Researcher: The target is a PhoU domain-containing protein from Actinoalloteichus hoggarensis, and the binder is a 77-residue minibinder. These are the two starting sequences.
Target: MSVTDVVQQLRHAYSRLTTARQAAMVAENAIDEGRDVFDRDTMGSLRPQVDQICRLGRDAADDVRLAHIAIVAAQQFIDDYCVAVAGRGLAEFTPALGPSTARSGTPTALEAAPTDTGSPPNTNADRN
Starting binder: MAKNAKKELKNALKMLKKKFKPDGDDDDKKKVIKKIAKMAEKILDIIDDDDEDESPFLPAAIAFLRRVLRVLERRAR

Folding the sequences together gives this model.
Amino acid sequence: MSVTDVVQQLRHAYSRLTTARQAAMVAENAIDEGRDVFDRDTMGSLRPQVDQICRLGRDAADDVRLAHIAIVAAQQFIDDYCVAVAGRGLAEFTPALGPSTARSGTPTALEAAPTDTGSPPNTNADRN
Amino acid sequence: MAKNAKKELKNALKMLKKKFKPDGDDDDKKKVIKKIAKMAEKILDIIDDDDEDESPFLPAAIAFLRRVLRVLERRAR
């Protein structure tokens, strides 16, 4: 199988993951909005069914959130692979800010890119 | 409203699960939908066990499920 064939298959997988990512985002939002309304409408209730439904909604939102994170990670993995084998990623078709293009190739670790381990204690603690 | 809404939600969930049965091996979209359908099924079971529409949480639970299932139906397209 040629590199071109592999990249084409990964392009299809990336596209399906984009659809799944969008579905996860919309589903998470719908669940969270519904949970918020349900919590308001049932505030103060001592019915065990209310607590059960709250937990089910929370668990579902958490599951969707974890799935969304995994989908993003899979897309990043595919993009990194395409860069490694074909010299270019797939993210330019998908609206990403292009974190892989921010890399200065592989040799950035030479001097300016220290590890984030125990980071220099002198820098700002929350420049974020 | 409660009985018809419950049956309508159960039918919508059943159709959604059929629509997202495996037509690819590991479709991540279907995994997301399946998690939500599982939640909806469990909530519907709770509603069905209560059976009475005098419960104040029942309209809220139905509205919650309608919102979620309607979103999932759109994404099934």
What does the site look like?

Modeller: It is a largely helical surface on the target, rich in small and greasy residues: Ala23, Ala24, Ala27, Ala30, Ile31, Ile53, Leu56, Ala60 and Val64. Phe38 adds an aromatic ring, while Glu33, Arg35 and Asp63 bring charge. Arg47 sits in a loop. The binder covers this surface with its helices 2 and 3 and the loop between them. Structures and outcomes alike are computed here, not measured, so whether any of these designs really binds is unknown.

Researcher: Start in helix 2, with M39V. What does the original side chain do?

Modeller: Binder Met39 lies against the target's Leu56 and Ala60. The calculation disfavors the substitution, so the starting design remains the reference. With valine in place, the model can't settle on a reliable placement for the binder, so there are no new contacts to read. Valine is shorter than methionine, and probably fills this greasy spot less well.

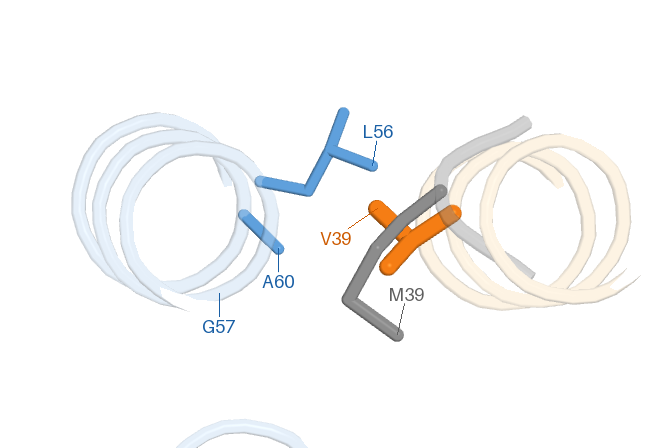
M39V in close-up, with the old side chain in gray, the new one in orange and the target's Leu56, Gly57 and Ala60 in blue. Throughout, dashed lines are the polar contacts of just the one model drawn; the text goes by what most predictions agree on, which may be fewer bonds.

Researcher: Next is helix 3, with A61L. Is Ala61 in contact with the target?

Modeller: Only marginally, near the target's Phe38 and Ile53. Leucine would bring more greasy surface to the same place. This variant is also disfavored by the calculation, and the reference doesn't change. Again the predicted placement is unreliable. A likely reason is size: a position this close to the target may have little room for a larger side chain.

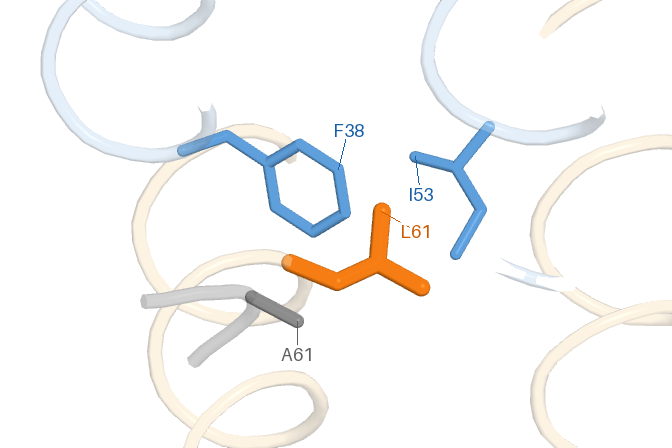
A61L in close-up beside the target's Phe38 and Ile53.

Researcher: Now the loop, with D50A. Asp50 is negative, and Arg47 on the target is positive. Do they pair?

Modeller: They do, through a salt bridge in the reference model, and alanine can't form one. Even so, the calculation strongly favors the substitution, and D50A is carried into the new reference. Ala50 has no lasting contact with the target, but the backbone of binder Glu54 now hydrogen-bonds to Arg47. That may offset part of the loss, though the contacts don't explain so large a gain.

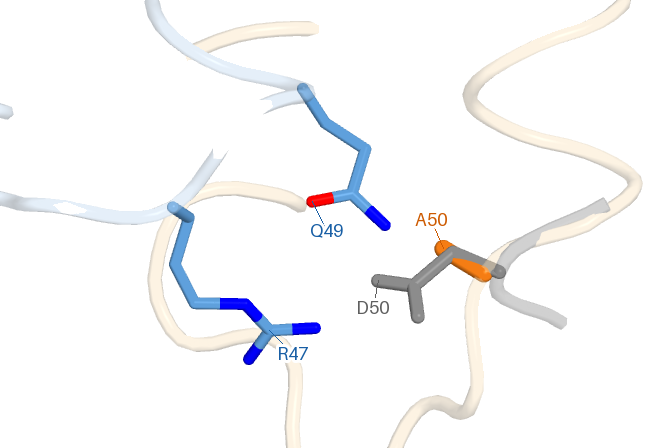
D50A in close-up, with the target's Arg47 and Gln49.

Researcher: Three changes in helix 2 come together next: V32I/K35I/M39L. What are the old residues touching?

Modeller: On the target, Val32 meets Ala24 and Val64, Lys35 lies along Asp63, and Met39 covers Leu56 and Ala60.

Researcher: And the outcome?

Modeller: Favored by the calculation, so all three substitutions join the reference. Ile32 now touches the target's Ala23 and Ala24, Ile35 reaches Ala60, Asp63 and Val64, and Leu39 adds Ile31 to its earlier partners. There are losses too: binder Ile43 gives up Ile53 and Leu56. The extra greasy surface probably suits this part of the target, but the three changes can't be credited separately.

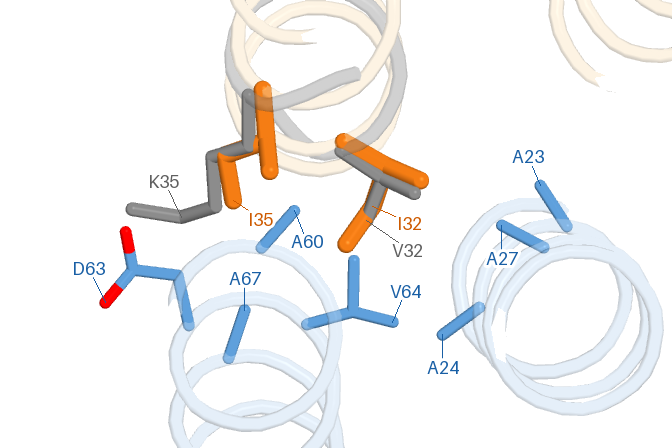
V32I and K35I in close-up, with the target's Ala23, Ala24, Ala27, Ala60, Asp63, Val64 and Ala67.

Researcher: Then I36L, in the same helix. The two side chains are the same size, so does the shape matter?

Modeller: Ile36 touches only the target's Ala27 in the current reference. The calculation favors leucine here, and I36L is carried forward. Leu36 keeps Ala27 and also reaches the target's Ile31. With no other substitution in the variant, the predicted gain belongs to this one, and the added greasy contact is a plausible reason for it.

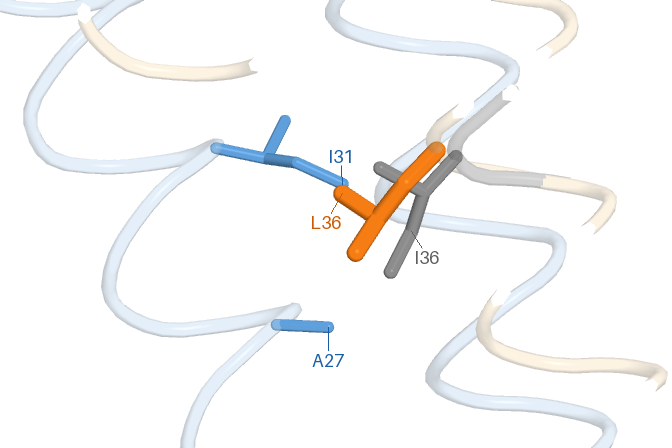
I36L in close-up, with the target's Ala27 and Ile31.

Researcher: The next variant is K31A/K42R/F64M, which spans both helices. What is at stake?

Modeller: Lys31 lies against the target's Ala67, and Lys42 against Leu56. Phe64, in helix 3, has the widest reach, touching Gly34, Arg35, Phe38 and Ile53. Together the three substitutions are strongly disfavored by the calculation, and the reference stands. Ala31 loses its contact, Arg42 keeps Leu56, and Met64 no longer reaches Ile53. Losing the aromatic ring may contribute, but the variant can't show which change does the harm.

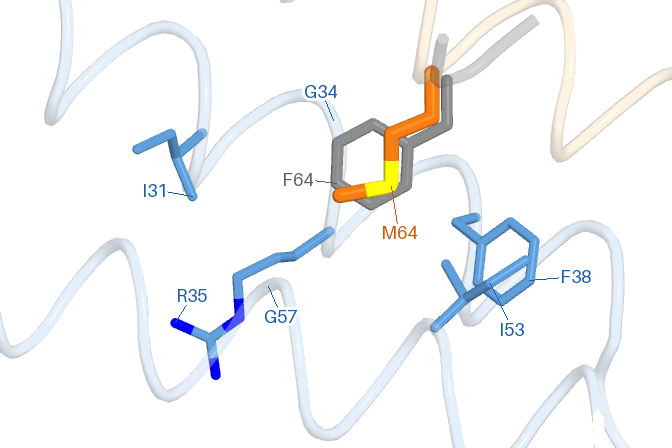
F64M, from the K31A/K42R/F64M variant, in close-up with the target's Ile31, Gly34, Arg35, Phe38, Ile53 and Gly57.

Researcher: R75L is near the end of helix 3. What does that arginine contribute?

Modeller: It rests against the target's Ala23 and Val26, with no charged partner there. The calculation is neutral on leucine, so the reference is kept. Leu75 holds on to Ala23, while the neighboring binder residue Arg74 takes up Val26. That handover may be why so little changes.

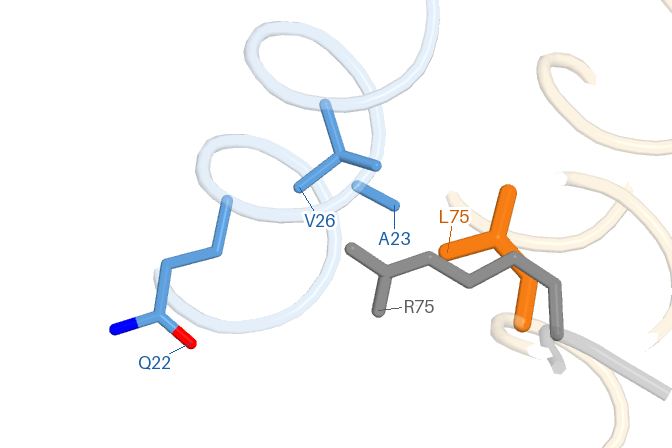
R75L in close-up, with the target's Gln22, Ala23 and Val26.

Researcher: I46V looks like a small trim at the far end of helix 2. What does Ile46 touch?

Modeller: The target's Gln49, Gln52 and Ile53. Small as it is, the substitution is strongly disfavored by the calculation, and it isn't adopted. Val46 still touches the same three residues, so the contacts alone don't account for the size of the drop. Valine is smaller, and may simply fill the space less completely.

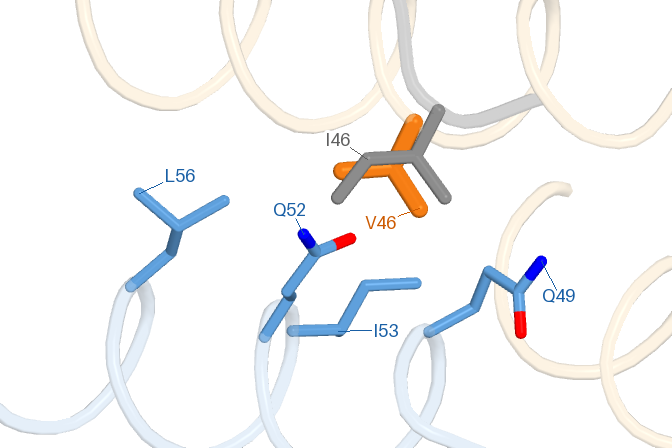
I46V in close-up, with the target's Gln49, Gln52, Ile53 and Leu56.

Researcher: D23Q/D25N/D28A removes three negative charges from the binder. Do any of them matter at the interface?

Modeller: Asp23 and Asp25, both in a loop, have no lasting contact with the target. Asp28, at the start of helix 2, rests against Ile71. The variant is neither favored nor disfavored by the calculation, and the reference stays. Ala28 keeps Ile71, and Asn25 comes only loosely near the target's Arg16. None of the three aspartates seems to have a charged partner to lose.

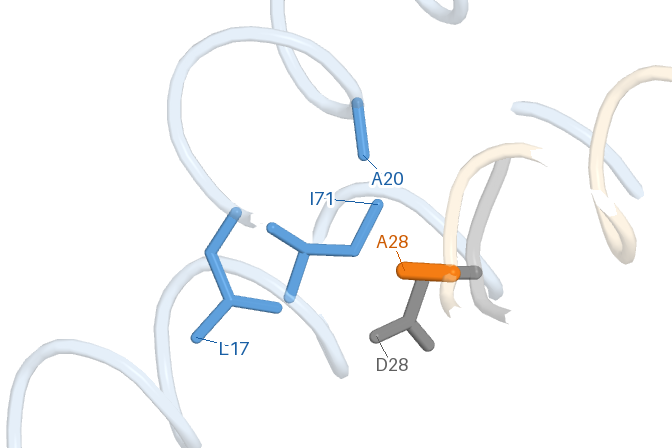
D28A, from the D23Q/D25N/D28A variant, in close-up with the target's Leu17, Ala20 and Ile71.

Researcher: What about A2N/R67I/V68I? Arg67 looks important.

Modeller: It forms a salt bridge with the target's Glu33. Val68, beside it in helix 3, has no lasting contact in the reference, and neither does Ala2 near the start of the chain. By the calculation, this variant is on a par with the reference, which is retained. The salt bridge goes, but Ile67 touches Ala30 and Glu33, and Ile68 touches Ala30 and Ile31. The greasy contacts may make up for the lost charge pair, though the changes are tested only together.

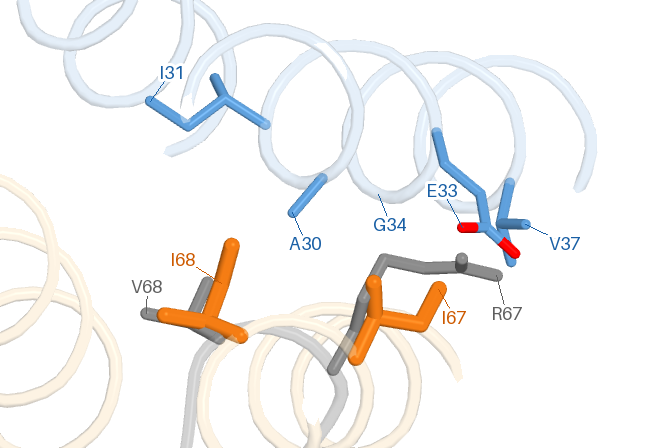
R67I and V68I in close-up, with the target's Ala30, Ile31, Glu33, Gly34 and Val37.

Researcher: Back to position 32, with I32W. Would a large aromatic side chain cover more of the target?

Modeller: It does cover more. Ile32 touches Ala23 and Ala24, and Trp32 adds Ala27 and Val64. Yet the calculation strongly disfavors it, and isoleucine stays in the reference. Elsewhere, binder Asp28 loses the target's Ile71 and binder Leu39 loses Ile31. Tryptophan is probably too bulky here, gaining contacts of its own at its neighbors' expense.

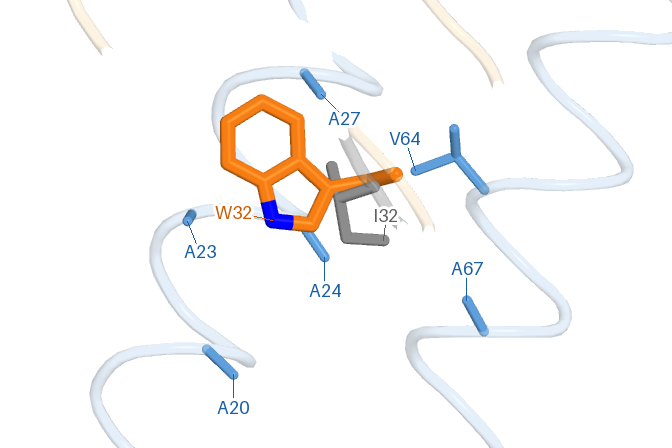
I32W in close-up, with the target's Ala20, Ala23, Ala24, Ala27, Val64 and Ala67.

Researcher: D28A returns in D28A/D49E/V71T. What do the other two positions do?

Modeller: Asp49, late in helix 2, has no lasting contact with the target, and Val71, in helix 3, lies against Ala30. As before, Asp28 touches Ile71. The calculation sees no real difference, so nothing is carried forward. Ala28 and Thr71 keep their partners, and Glu49 still has none. Aspartate and glutamate share a charge, and threonine is close to valine in size, so a mild effect is unsurprising.

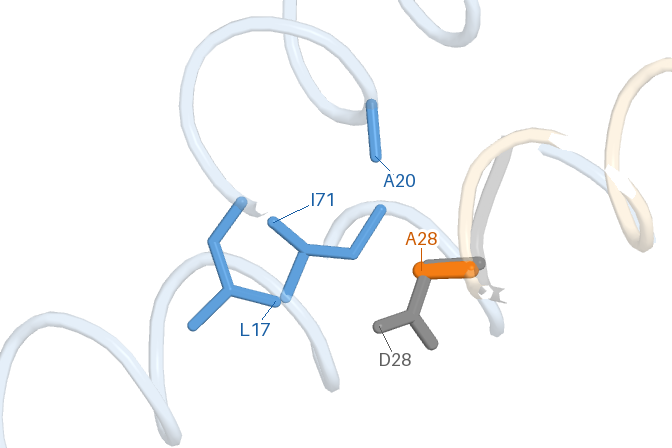
D28A, from the D28A/D49E/V71T variant, in close-up with the target's Leu17, Ala20 and Ile71.

Researcher: E54D is in the loop that faces Arg47. Does the shorter acid change anything?

Modeller: In the reference, the backbone of Glu54 hydrogen-bonds to the target's Arg47. The substitution is neutral in the calculation, and the reference doesn't move. Asp54 keeps the backbone bond and adds a salt bridge to Arg47. Binder Arg75, however, loses the target's Ala23, while binder Arg67 gains Ala30. Opposite charges explain the new bridge, but it brings no predicted benefit.

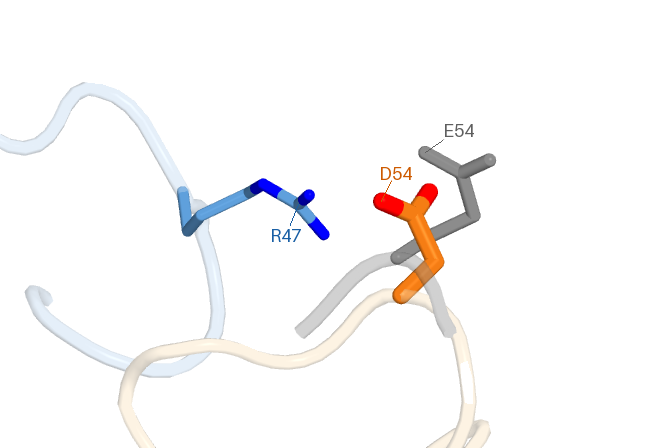
E54D in close-up, with the target's Arg47.

Researcher: Now D28A by itself. Does it behave as it does in company?

Modeller: The starting point is the same, with Asp28 against the target's Ile71. Alone, too, the substitution is neither favored nor disfavored by the calculation, and aspartate stays in the reference. Ala28 keeps the contact with Ile71. Since that partner is greasy, the negative charge probably isn't doing much at this spot.

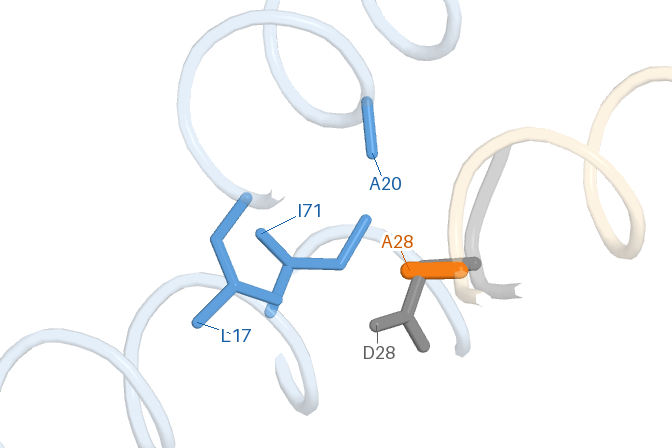
D28A as a single substitution in close-up, with the target's Leu17, Ala20 and Ile71.

Researcher: Position 61 comes up again, with A61R. Could a long, charged side chain find a partner?

Modeller: Ala61 is still only loosely near the target's Phe38 and Ile53. Arginine is strongly disfavored by the calculation, so alanine stays. The model gives no dependable placement, and therefore no contacts to interpret. Like leucine at this position, arginine is much larger than alanine, so crowding is again a reasonable inference.

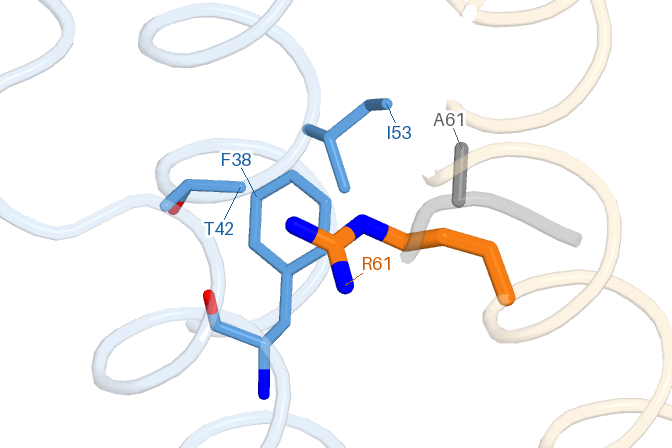
A61R laid onto the earlier design's pose, with the target's Phe38, Thr42 and Ile53.

Researcher: K42M swaps a charged side chain for a greasy one. Lys42 sits over the target's Leu56, so is that a better match?

Modeller: On paper it looks like one, but the calculation strongly disfavors it, and Lys42 is kept. Met42 still touches Leu56, and binder Arg67 even gains the target's Ala30. The contacts don't explain this result.

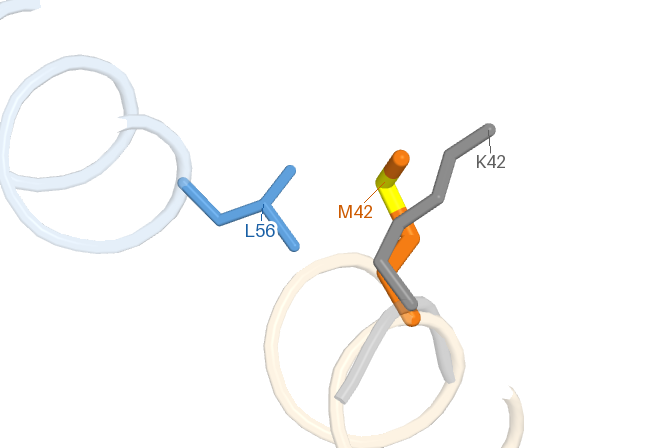
K42M in close-up, with the target's Leu56.

Researcher: And I32R/L36K/F64V?

Modeller: On the target, Ile32 touches Ala23 and Ala24, Leu36 touches Ala27 and Ile31, and Phe64 spans Gly34, Arg35, Phe38 and Ile53. The variant is strongly disfavored by the calculation, and the reference survives unchanged. No trustworthy placement comes out of the model. Two positive charges facing greasy residues, plus a much smaller side chain at 64, could each be to blame, and the variant doesn't separate them.

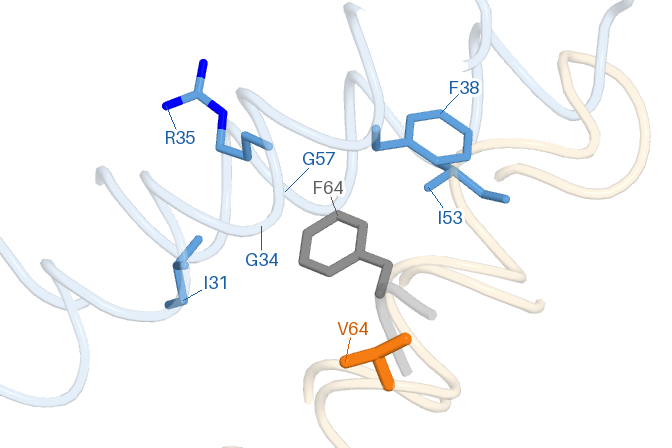
F64V, from the I32R/L36K/F64V variant, laid onto the earlier design's pose with the target's Ile31, Gly34, Arg35, Phe38, Ile53 and Gly57.

Researcher: So which design finishes as the best?

Modeller: The one carrying V32I/K35I/I36L/M39L/D50A, which the calculation strongly favors over the starting design.
Final binder: MAKNAKKELKNALKMLKKKFKPDGDDDDKKKIIKILAKLAEKILDIIDDADEDESPFLPAAIAFLRRVLRVLERRAR

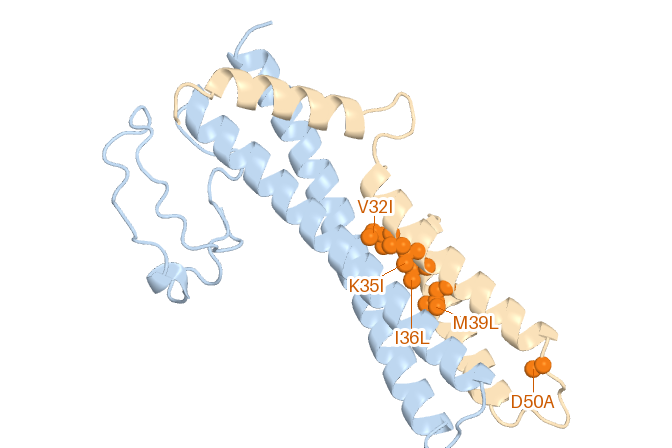
The whole final complex, with the target in pale blue, the binder in pale orange and the side chains that differ from the start as orange spheres.

Researcher: What, then, does this target want from a binder?

Modeller: Above all, the predictions favor a greasy face on helix 2. Isoleucine at 32 and 35 and leucine at 39 are favored as a group, and leucine at 36 is favored on its own. These side chains meet the target's alanines, Ile31, Leu56 and Val64. Size still has to fit: tryptophan at 32 is strongly disfavored, and so is valine at 46, where isoleucine is the better choice. Valine at 39 is disfavored too.

Researcher: And helix 3 and the loop?

Modeller: The predictions favor keeping position 61 small, since both leucine and arginine fare badly there. Phenylalanine at 64 looks worth keeping for its broad contact, but its replacements were tried only alongside other changes. In the loop, alanine at 50 is strongly preferred to aspartate, even though it gives up a salt bridge to the target's Arg47. Another acid near Arg47, aspartate at 54, forms a bridge without any predicted gain.

Researcher: Where is there freedom, and what should be avoided?

Modeller: Positions 28 and 75 tolerate the single substitutions tried, and 67, 68 and 71 tolerate theirs within groups. Lysine at 42 is best left alone: methionine is strongly disfavored, and arginine appears only in a group that fails. Avoid bulk at 61 and 32, and be wary of charge at 32 and 36, where the evidence comes from a single combined variant. A new contact is no guarantee either, because several variants keep or add contacts and are still disfavored.